# Antibody variants against Thermus cbb3-type cytochrome c oxidase subunit III

The antibody Fv covers a patch on subunit III of the cbb3-type cytochrome c oxidase from Thermus. This surface is made of a short helical stretch and neighbouring loops, where leucine, proline, alanine and phenylalanine lie among small polar residues and exposed backbone. All structures and binding outcomes described here are computed predictions, and none comes from an experiment.

Target sequence: MKRLMPLLAFLGLLALGQSPGAKLYSANCQSCHQATGQGLPGAFPPLTHLDKVVQAKGGREYLIRVVLYGLQGPLTVGGTTYNGVMPPFRQLRDQEVADLLNHVLTTFAKSKAKPISASEVKAQRAKALSPQDVLKSRPPVK

Starting Fv: VH: QVQLVQSGAEVKKPGASVKVSCKAFGYTFTSDLMHWVRQAPGQGLEWVGWIFPRLGFTNYAQKFQGRVTMTRDTSISTAYMELSRLRSDDTAVYYCARHRSSTINFDIWGQGTMVTVSS VL: DIQMTQSPSSVSASVGDRVTIACRASESVNKYLNWYQQRPGKAPQLLIYAASKLQSGVPSRFSGSGSGTDFTLTINSLQPEDFATYYCQQINEVPYTFGGGTKLEIK

Predicted starting complex, target first:
Amino acid sequence: MKRLMPLLAFLGLLALGQSPGAKLYSANCQSCHQATGQGLPGAFPPLTHLDKVVQAKGGREYLIRVVLYGLQGPLTVGGTTYNGVMPPFRQLRDQEVADLLNHVLTTFAKSKAKPISASEVKAQRAKALSPQDVLKSRPPVK
Amino acid sequence: QVQLVQSGAEVKKPGASVKVSCKAFGYTFTSDLMHWVRQAPGQGLEWVGWIFPRLGFTNYAQKFQGRVTMTRDTSISTAYMELSRLRSDDTAVYYCARHRSSTINFDIWGQGTMVTVSS
Amino acid sequence: DIQMTQSPSSVSASVGDRVTIACRASESVNKYLNWYQQRPGKAPQLLIYAASKLQSGVPSRFSGSGSGTDFTLTINSLQPEDFATYYCQQINEVPYTFGGGTKLEIK
């Protein structure tokens, strides 16, 4: 009987653990995009509209480039225009970028798209882009 | 106690520059946006811009683009707003205000800094 | 830019009265609408955020309503300290524009 209580406590601790993607988000993104990816209106765009982006042709590659190389220039999300700078995170490993993006896409954007793979991230390192050129590569979304 | 304390009043001639400081107390300076808002005598409030202290990112109202520079020193929890090529219609009280990200509002304001531009 | 039109520009009222101040946005600001009180010679103080949420420490006689483009601040049972100027502000997008203000004067 008492042996069951240590097991339940252990399961409780596992439920409190964060995924690698959640930890990476908290460390690198949350100060701007906020705890639930809601952003700040007019300052930092929300991450809740990314399902239609990731599903669009070129959208997976675009999101990887945003994390690796940053983003600069005017962007309209949810009817609000943002015109700022997102810093690059190219120091992250390929699997870390994948874990981060998959956390954002599943948790904030509620996307059912196939997970981003580390090999997809590696492919996007072949040609560095400026943050302005990353923005130009954004797929059209409705 | 959360508060913002601004530098003292300034008198400037047209064409000069002014730099106003805003020191933050009682919260993590780098976690929230800092805004600058001005109010000409007898008039309403006008948004000037914001700075994100953690990364130094800024956004300025178009009216001030090219004349305003917002900076910060995170080691002393202080934000700055510099306005150049001053004109008489820049005479105003300049406020700093914290944009509380958790509640999405300007919840704490500095006491204001009067800037007078006269020949 | 989103223009914020505030009405009336001034109102005279007595202690105990109910006052309603309107704020209209030129385009939708969703719920991202704040109300401030400013006493003469003082910085603005936040009263209401997210259109209807009362800031901590603000008396319950203050209330806000609305969404989209049309917003209202209501002050029930005016007190002597409520005679001040009131501003609305949208924070849906930059520039974060303010209404022109409503001066509430004692009758």
């Amino acid at each position: 009987m008492k042996r069951l209580m240590p097991l339940l406590a252990f399961l409780g601790l596992l439920a409190l653990g964060q995924s690698p993607g959640a930890k990476l988000y908290s460390a690198n993104c949350q100060s701007c995009h906020q705890a639930t990816g809601q952003g700040l209106p007019g300052a930092f765009p929300p991450l809740t509209h990314l399902d239609k982006v990731v599903q669009a042709k070129g959208g997976r590659e675009y999101l990887i480039r945003v994390v690796l190389y940053g983003l600069q220039g005017p962007l309209t999300v949810g009817g609000t225009t943002y015109n700022g700078v997102m810093p690059p995170f190219r120091q992250l490993r390929d699997q870390e970028v994948a874990d981060l993006l998959n956390h954002v896409l599943t948790t904030f954007a509620k996307s059912k798209a196939k997970p981003i793979s580390a090999s997809e991230v590696k492919a996007q390192r072949a040609k560095a882009l400026s943050p302005q050129d990353v923005l130009k590569s954004r797929p059209p979304v409705k | 106690q959360v508060q913002l304390v601004q530098s003292g009043a300034e008198v400037k001639k047209p064409g000069a520059s002014v730099k106003v400081s805003c020191k933050a107390f009682g919260y993590t300076f780098t976690s929230d946006l800092m805004h600058w808002v001005r109010q000409a005598p007898g008039q309403g409030l006008e948004w000037v811009g914001w700075i994100f202290p953690r990364l130094g990112f800024t956004n300025y109202a178009q009216k001030f683009q090219g004349r305003v520079t917002m900076t910060r020193d995170t080691s002393i929890s202080t934000a700055y707003m510099e306005l150049s090529r001053l004109r008489s219609d820049d005479t105003a009280v300049y406020y700093c205000a914290r944009h509380r990200s958790s509640t999405i509002n300007f919840d704490i304001w500095g006491q204001g800094t009067m800037v007078t531009v006269s020949s | 830019d989103i223009q914020m039109t505030q009405s009336p520009s001034s109102v005279s009222a007595s202690v105990g009265d109910r006052v309603t101040i309107a704020c209209r946005a030129s385009e939708s600001v969703n719920k991202y609408l704040n109300w401030y009180q400013q006493r003469p010679g003082k910085a603005p103080q936040l009263l209401i955020y997210a259109a209807s949420k009362l800031q901590s420490g603000v008396p319950s006689r203050f209330s806000g309503s609305g969404s989209g483009t049309d917003f209202t601040l209501t002050i029930n049972s005016l007190q002597p300290e409520d005679f001040a100027t009131y501003y609305c502000q949208q924070i849906n997008e930059v520039p974060y524009t303010f209404g022109g203000g409503t001066k509430l004067e004692i009758k």

Antibody residues carry the label VH or VL and are numbered sequentially along each chain, rather than by an antibody scheme. Unlabelled residues belong to the target. Each round makes one swap in the template, meaning the best design so far.

1. VH Arg54→Trp, in CDR-H2, is predicted to diminish binding sharply. The arginine lies against the target's helical Ser31 and hydrogen-bonds to it, whereas the tryptophan variant cannot be placed reliably on the target. A rigid, bulky ring is probably a poor substitute for a flexible chain with a polar tip.

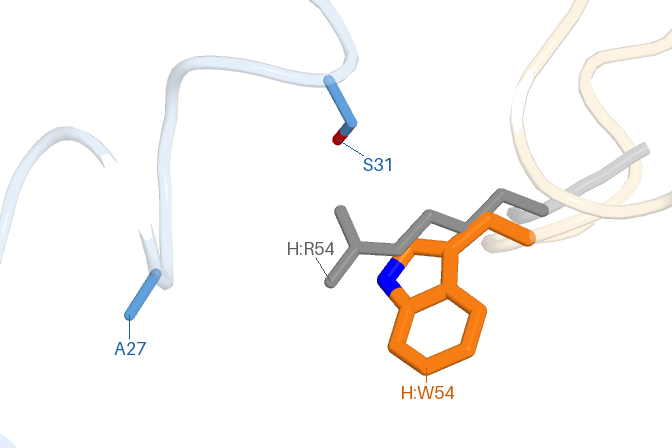
VH Arg54→Trp near target Ala27 and Ser31, with the old side chain in gray, the new one in orange and target residues in blue. In every panel, a dashed line is a polar contact in that particular model; the text goes by what most predictions agree on, which may be fewer bonds.

2. VH Leu33→Pro, in CDR-H1, is predicted to diminish binding greatly. Leucine meets the hydrophobic pair Leu40 and Phe44, and with proline no dependable complex emerges. Proline has less reach and restricts the backbone, so it may both remove these contacts and distort the antibody locally.

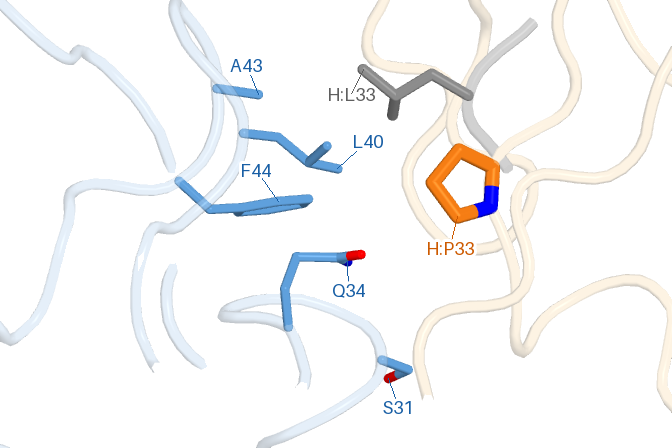
VH Leu33→Pro with target Ser31, Gln34, Leu40, Ala43 and Phe44.

3. With VH Arg54→Ser, binding is predicted to diminish. Arginine's hydrogen bond and close contact with Ser31 disappear, and serine finds no lasting partner. Although it can form hydrogen bonds, it seems too short to span the gap.

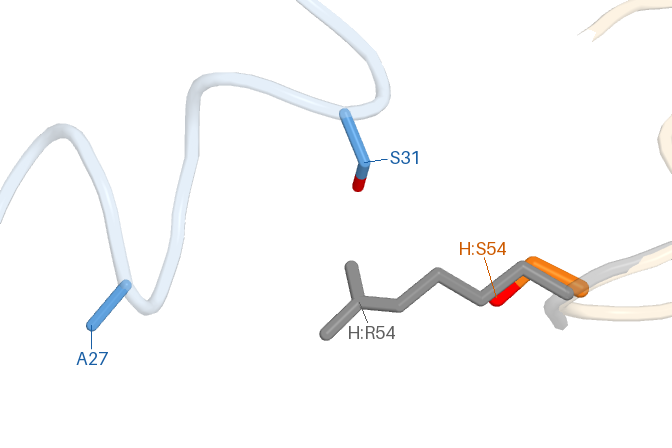
VH Arg54→Ser beside target Ala27 and Ser31.

4. The CDR-H2 swap VH Phe57→Lys is predicted to diminish binding severely. The ring rests on Val85 and Pro87, while the lysine variant's position on the target is uncertain. A charge is likely costly against these nonpolar residues. The starting design remains the template.

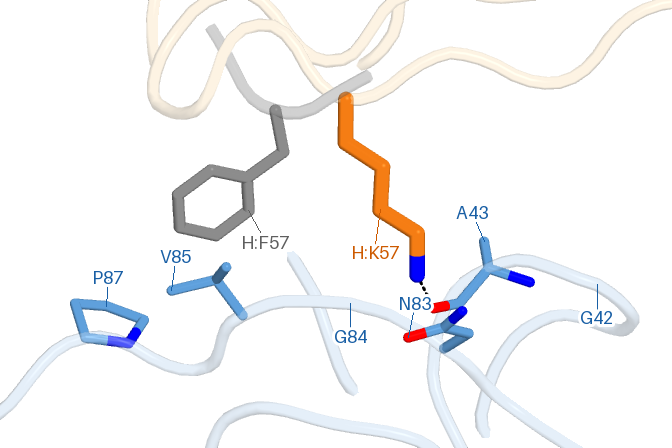
VH Phe57→Lys with nearby target residues, including Asn83, Val85 and Pro87.

5. VH Phe57→Leu is predicted to boost binding. Leucine keeps the contact with Val85 and gives up the one with Pro87. Unlike lysine, it preserves the nonpolar character of the site, and it may fit more easily than the ring, though the contacts alone do not explain the gain. This variant becomes the template.

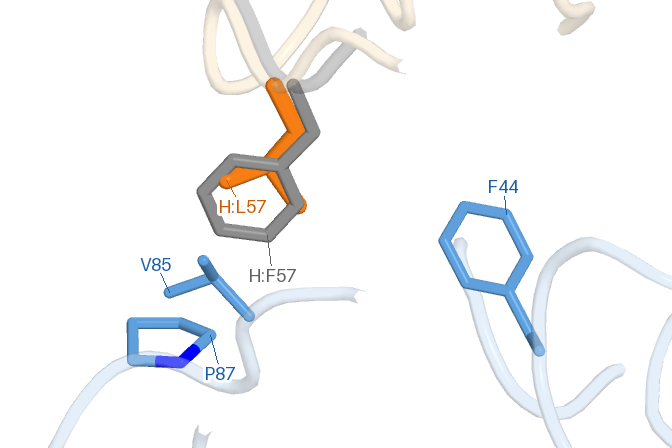
VH Phe57→Leu with target Phe44, Val85 and Pro87.

6. VH Phe52→Met, also in CDR-H2, is predicted to diminish binding substantially. Phenylalanine spans Ser31, Cys32 and Phe44, but methionine reaches only the last two. In addition, VH Leu33 loses Leu40, and VH Arg54 no longer lies against Ser31. The flat ring appears to seat the surrounding interface in a way that a flexible hydrophobic chain cannot.

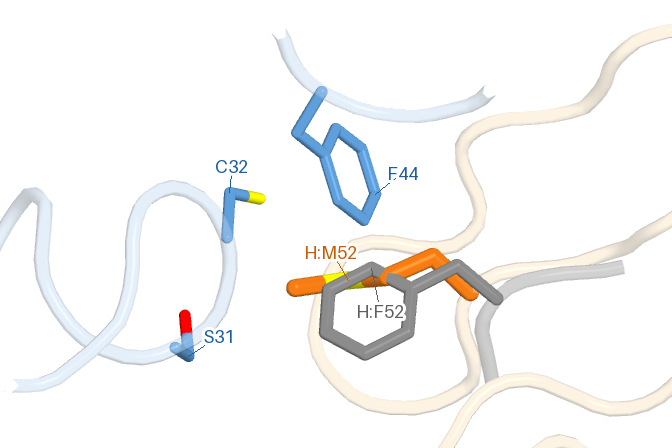
VH Phe52→Met with target Ser31, Cys32 and Phe44.

7. In CDR-L1, VL Tyr32→Leu is predicted to diminish binding sharply. Tyrosine sits against Pro41, and the leucine variant yields no trustworthy bound arrangement. Aromatic faces pair well with proline rings, which suggests that hydrophobicity alone is insufficient here.

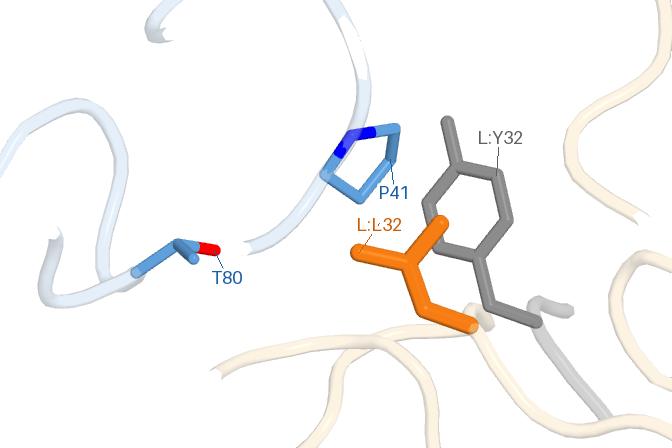
VL Tyr32→Leu near target Pro41 and Thr80.

8. VL Tyr32→Arg is predicted to diminish binding by a wide margin. The tyrosine ring that meets Pro41 is gone, and the modelled complex is too uncertain to assign new contacts. Arginine has a flat end group, but proline offers nothing to balance its charge, which may contribute to the loss.

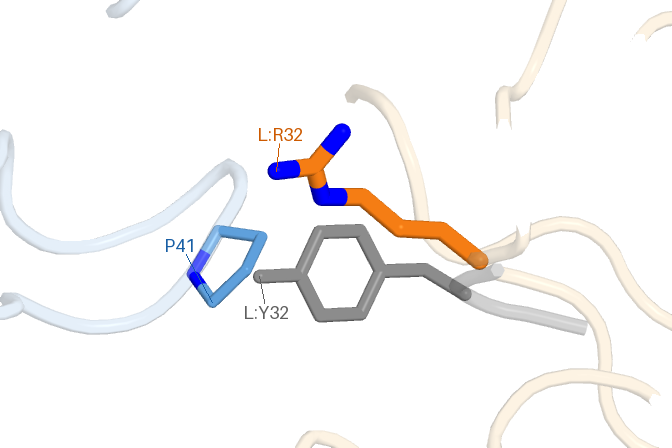
VL Tyr32→Arg beside target Pro41, with the variant superimposed on the template's pose.

9. VH His99→Phe, in CDR-H3, is predicted to diminish binding. Both rings touch Leu40. Elsewhere, VH Leu57 picks up Pro87 and VL Val94 picks up Gly42, but VH Leu33 loses Leu40. The larger ring may shift the fit around Leu40, at a cost that the added contacts do not repay.

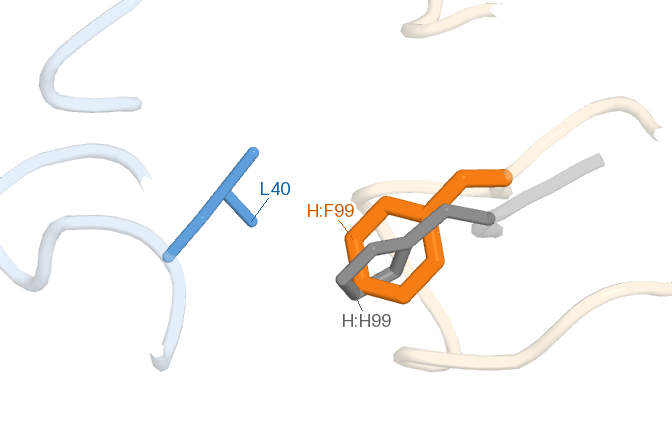
VH His99→Phe beside target Leu40.

10. With VL Tyr32→Ile, binding is predicted to diminish greatly. Where tyrosine gives a defined contact with Pro41, isoleucine leaves the binding mode unresolved. Like leucine, this branched aliphatic side chain presumably cannot reproduce the broad face of a ring.

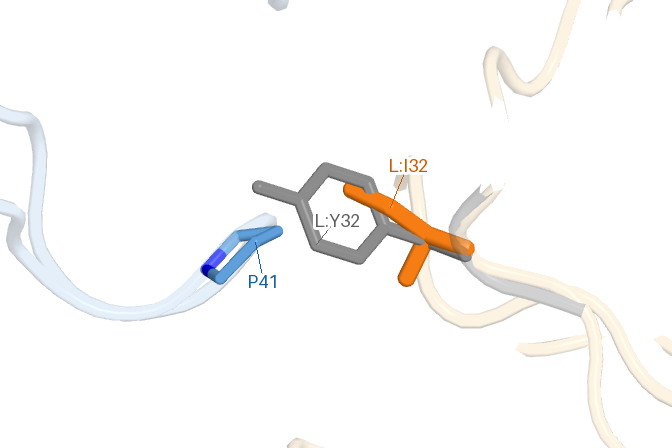
VL Tyr32→Ile beside target Pro41, with the variant overlaid on the template's pose.

11. VH Arg54→Ser, now made in the template carrying VH Leu57, is predicted to diminish binding severely. In this template arginine touches Ser31 without a steady hydrogen bond, and the serine variant has no reliable placement. The loss is larger than in round 3, for reasons the contacts do not reveal. Together, the two results suggest that arginine's reach matters as well as its hydrogen bonding.

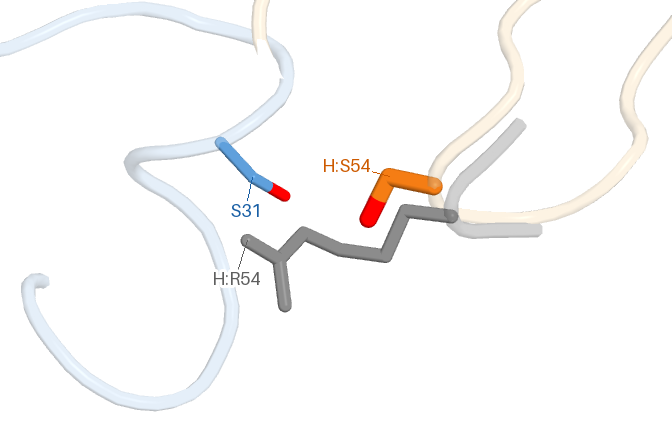
VH Arg54→Ser next to target Ser31.

12. The CDR-L1 swap VL Asn30→Lys is predicted to boost binding. Asparagine makes no persistent contact, whereas lysine hydrogen-bonds to the backbone of Gly78 in a loop and to Thr80 in a strand. Its longer chain probably brings a donor within range of acceptors that asparagine cannot reach. The swap joins VH Leu57 in the template.

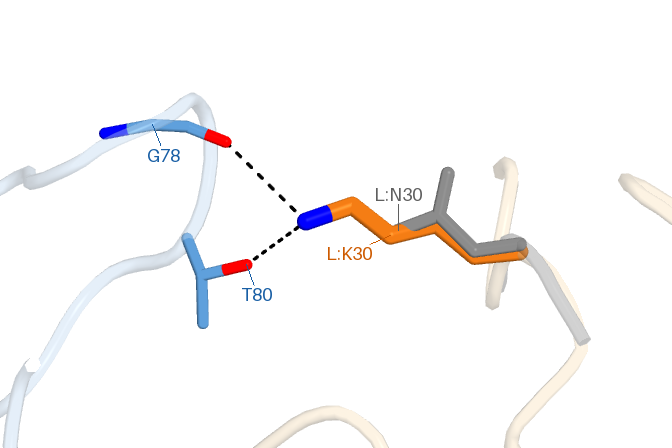
VL Asn30→Lys with target Gly78 and Thr80.

13. VL Tyr32→Asn is predicted to diminish binding. Asparagine still touches Pro41, but its small planar amide probably covers the proline less well than tyrosine does. The penalty is milder than for leucine, arginine or isoleucine. However, the template now includes VL Lys30, so the difference cannot be assigned to asparagine alone.

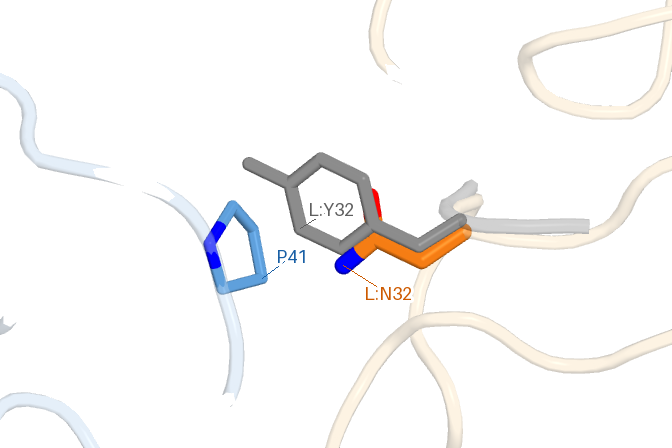
VL Tyr32→Asn next to target Pro41.

14. In CDR-H3, VH Ser101→Met is predicted to boost binding. Serine's hydrogen bond to Gln34 gives way to methionine lying along both Gln34 and Leu40, and VH Ile104 now reaches Leu40 too. An exposed hydrogen bond competes with water, so covering more nonpolar surface is plausibly worth the trade. The methionine is carried forward.

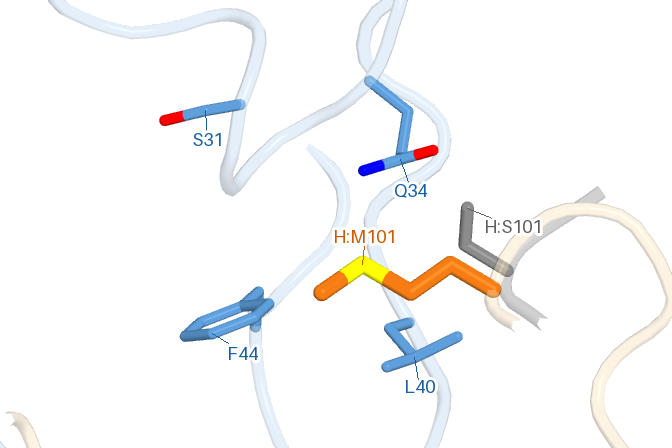
VH Ser101→Met with target Ser31, Gln34, Leu40 and Phe44.

15. VH Ile104→Phe, in the same loop, is predicted to diminish binding. Either side chain touches Leu40 and Pro41, so the contacts do not account for the difference. The compact isoleucine may simply fit the space better, and it stays in the template.

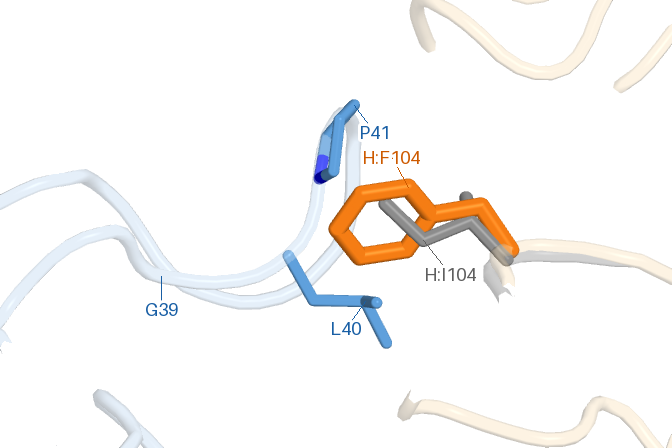
VH Ile104→Phe with target Leu40 and Pro41.

The best design combines VH Phe57→Leu, VL Asn30→Lys and VH Ser101→Met. Together, these swaps are predicted to boost binding greatly over the starting Fv, and the interface is modelled with confidence.

Final Fv: VH: QVQLVQSGAEVKKPGASVKVSCKAFGYTFTSDLMHWVRQAPGQGLEWVGWIFPRLGLTNYAQKFQGRVTMTRDTSISTAYMELSRLRSDDTAVYYCARHRMSTINFDIWGQGTMVTVSS VL: DIQMTQSPSSVSASVGDRVTIACRASESVKKYLNWYQQRPGKAPQLLIYAASKLQSGVPSRFSGSGSGTDFTLTINSLQPEDFATYYCQQINEVPYTFGGGTKLEIK

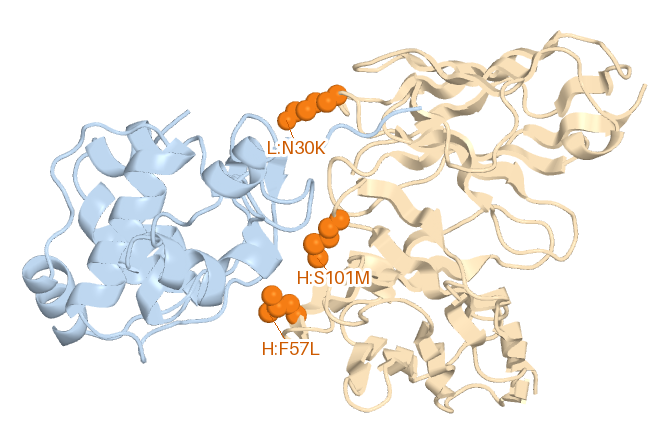
The whole final complex, with the target in pale blue, the Fv in pale orange and the side chains that differ from the start as orange spheres.

Against this target, the predictions favor close, largely nonpolar coverage of the loop from Leu40 to Phe44. VH Leu33, VH His99, VH Met101 and VH Ile104 gather around Leu40, while VH Trp50 covers Ala43 and Phe44. Two positions prefer their aromatic rings to every alternative tried: VH Phe52, which links Phe44 with the helix, and VL Tyr32, which meets Pro41.

Polar contacts complete the modelled interface. VL Tyr96 and the backbone of VL Asn92 hydrogen-bond to the target backbone at Pro41 and Gly42 respectively, and VH Asn59 does so at Asn83, although no round tests these positions. Long hydrogen-bond donors are favored at VH Arg54, facing Ser31, and VL Lys30, facing Thr80. At VH position 57, leucine fares best of the residues compared, even though it holds no steady contact in the final model.

The predictions disfavor proline at VH 33, lysine at VH 57, and a short side chain or bulky ring at VH 54. They also argue against phenylalanine at VH 99 or VH 104. Around Leu40, the computed gain comes from a flexible methionine at VH 101, while bulkier rings at those neighbouring positions fare worse.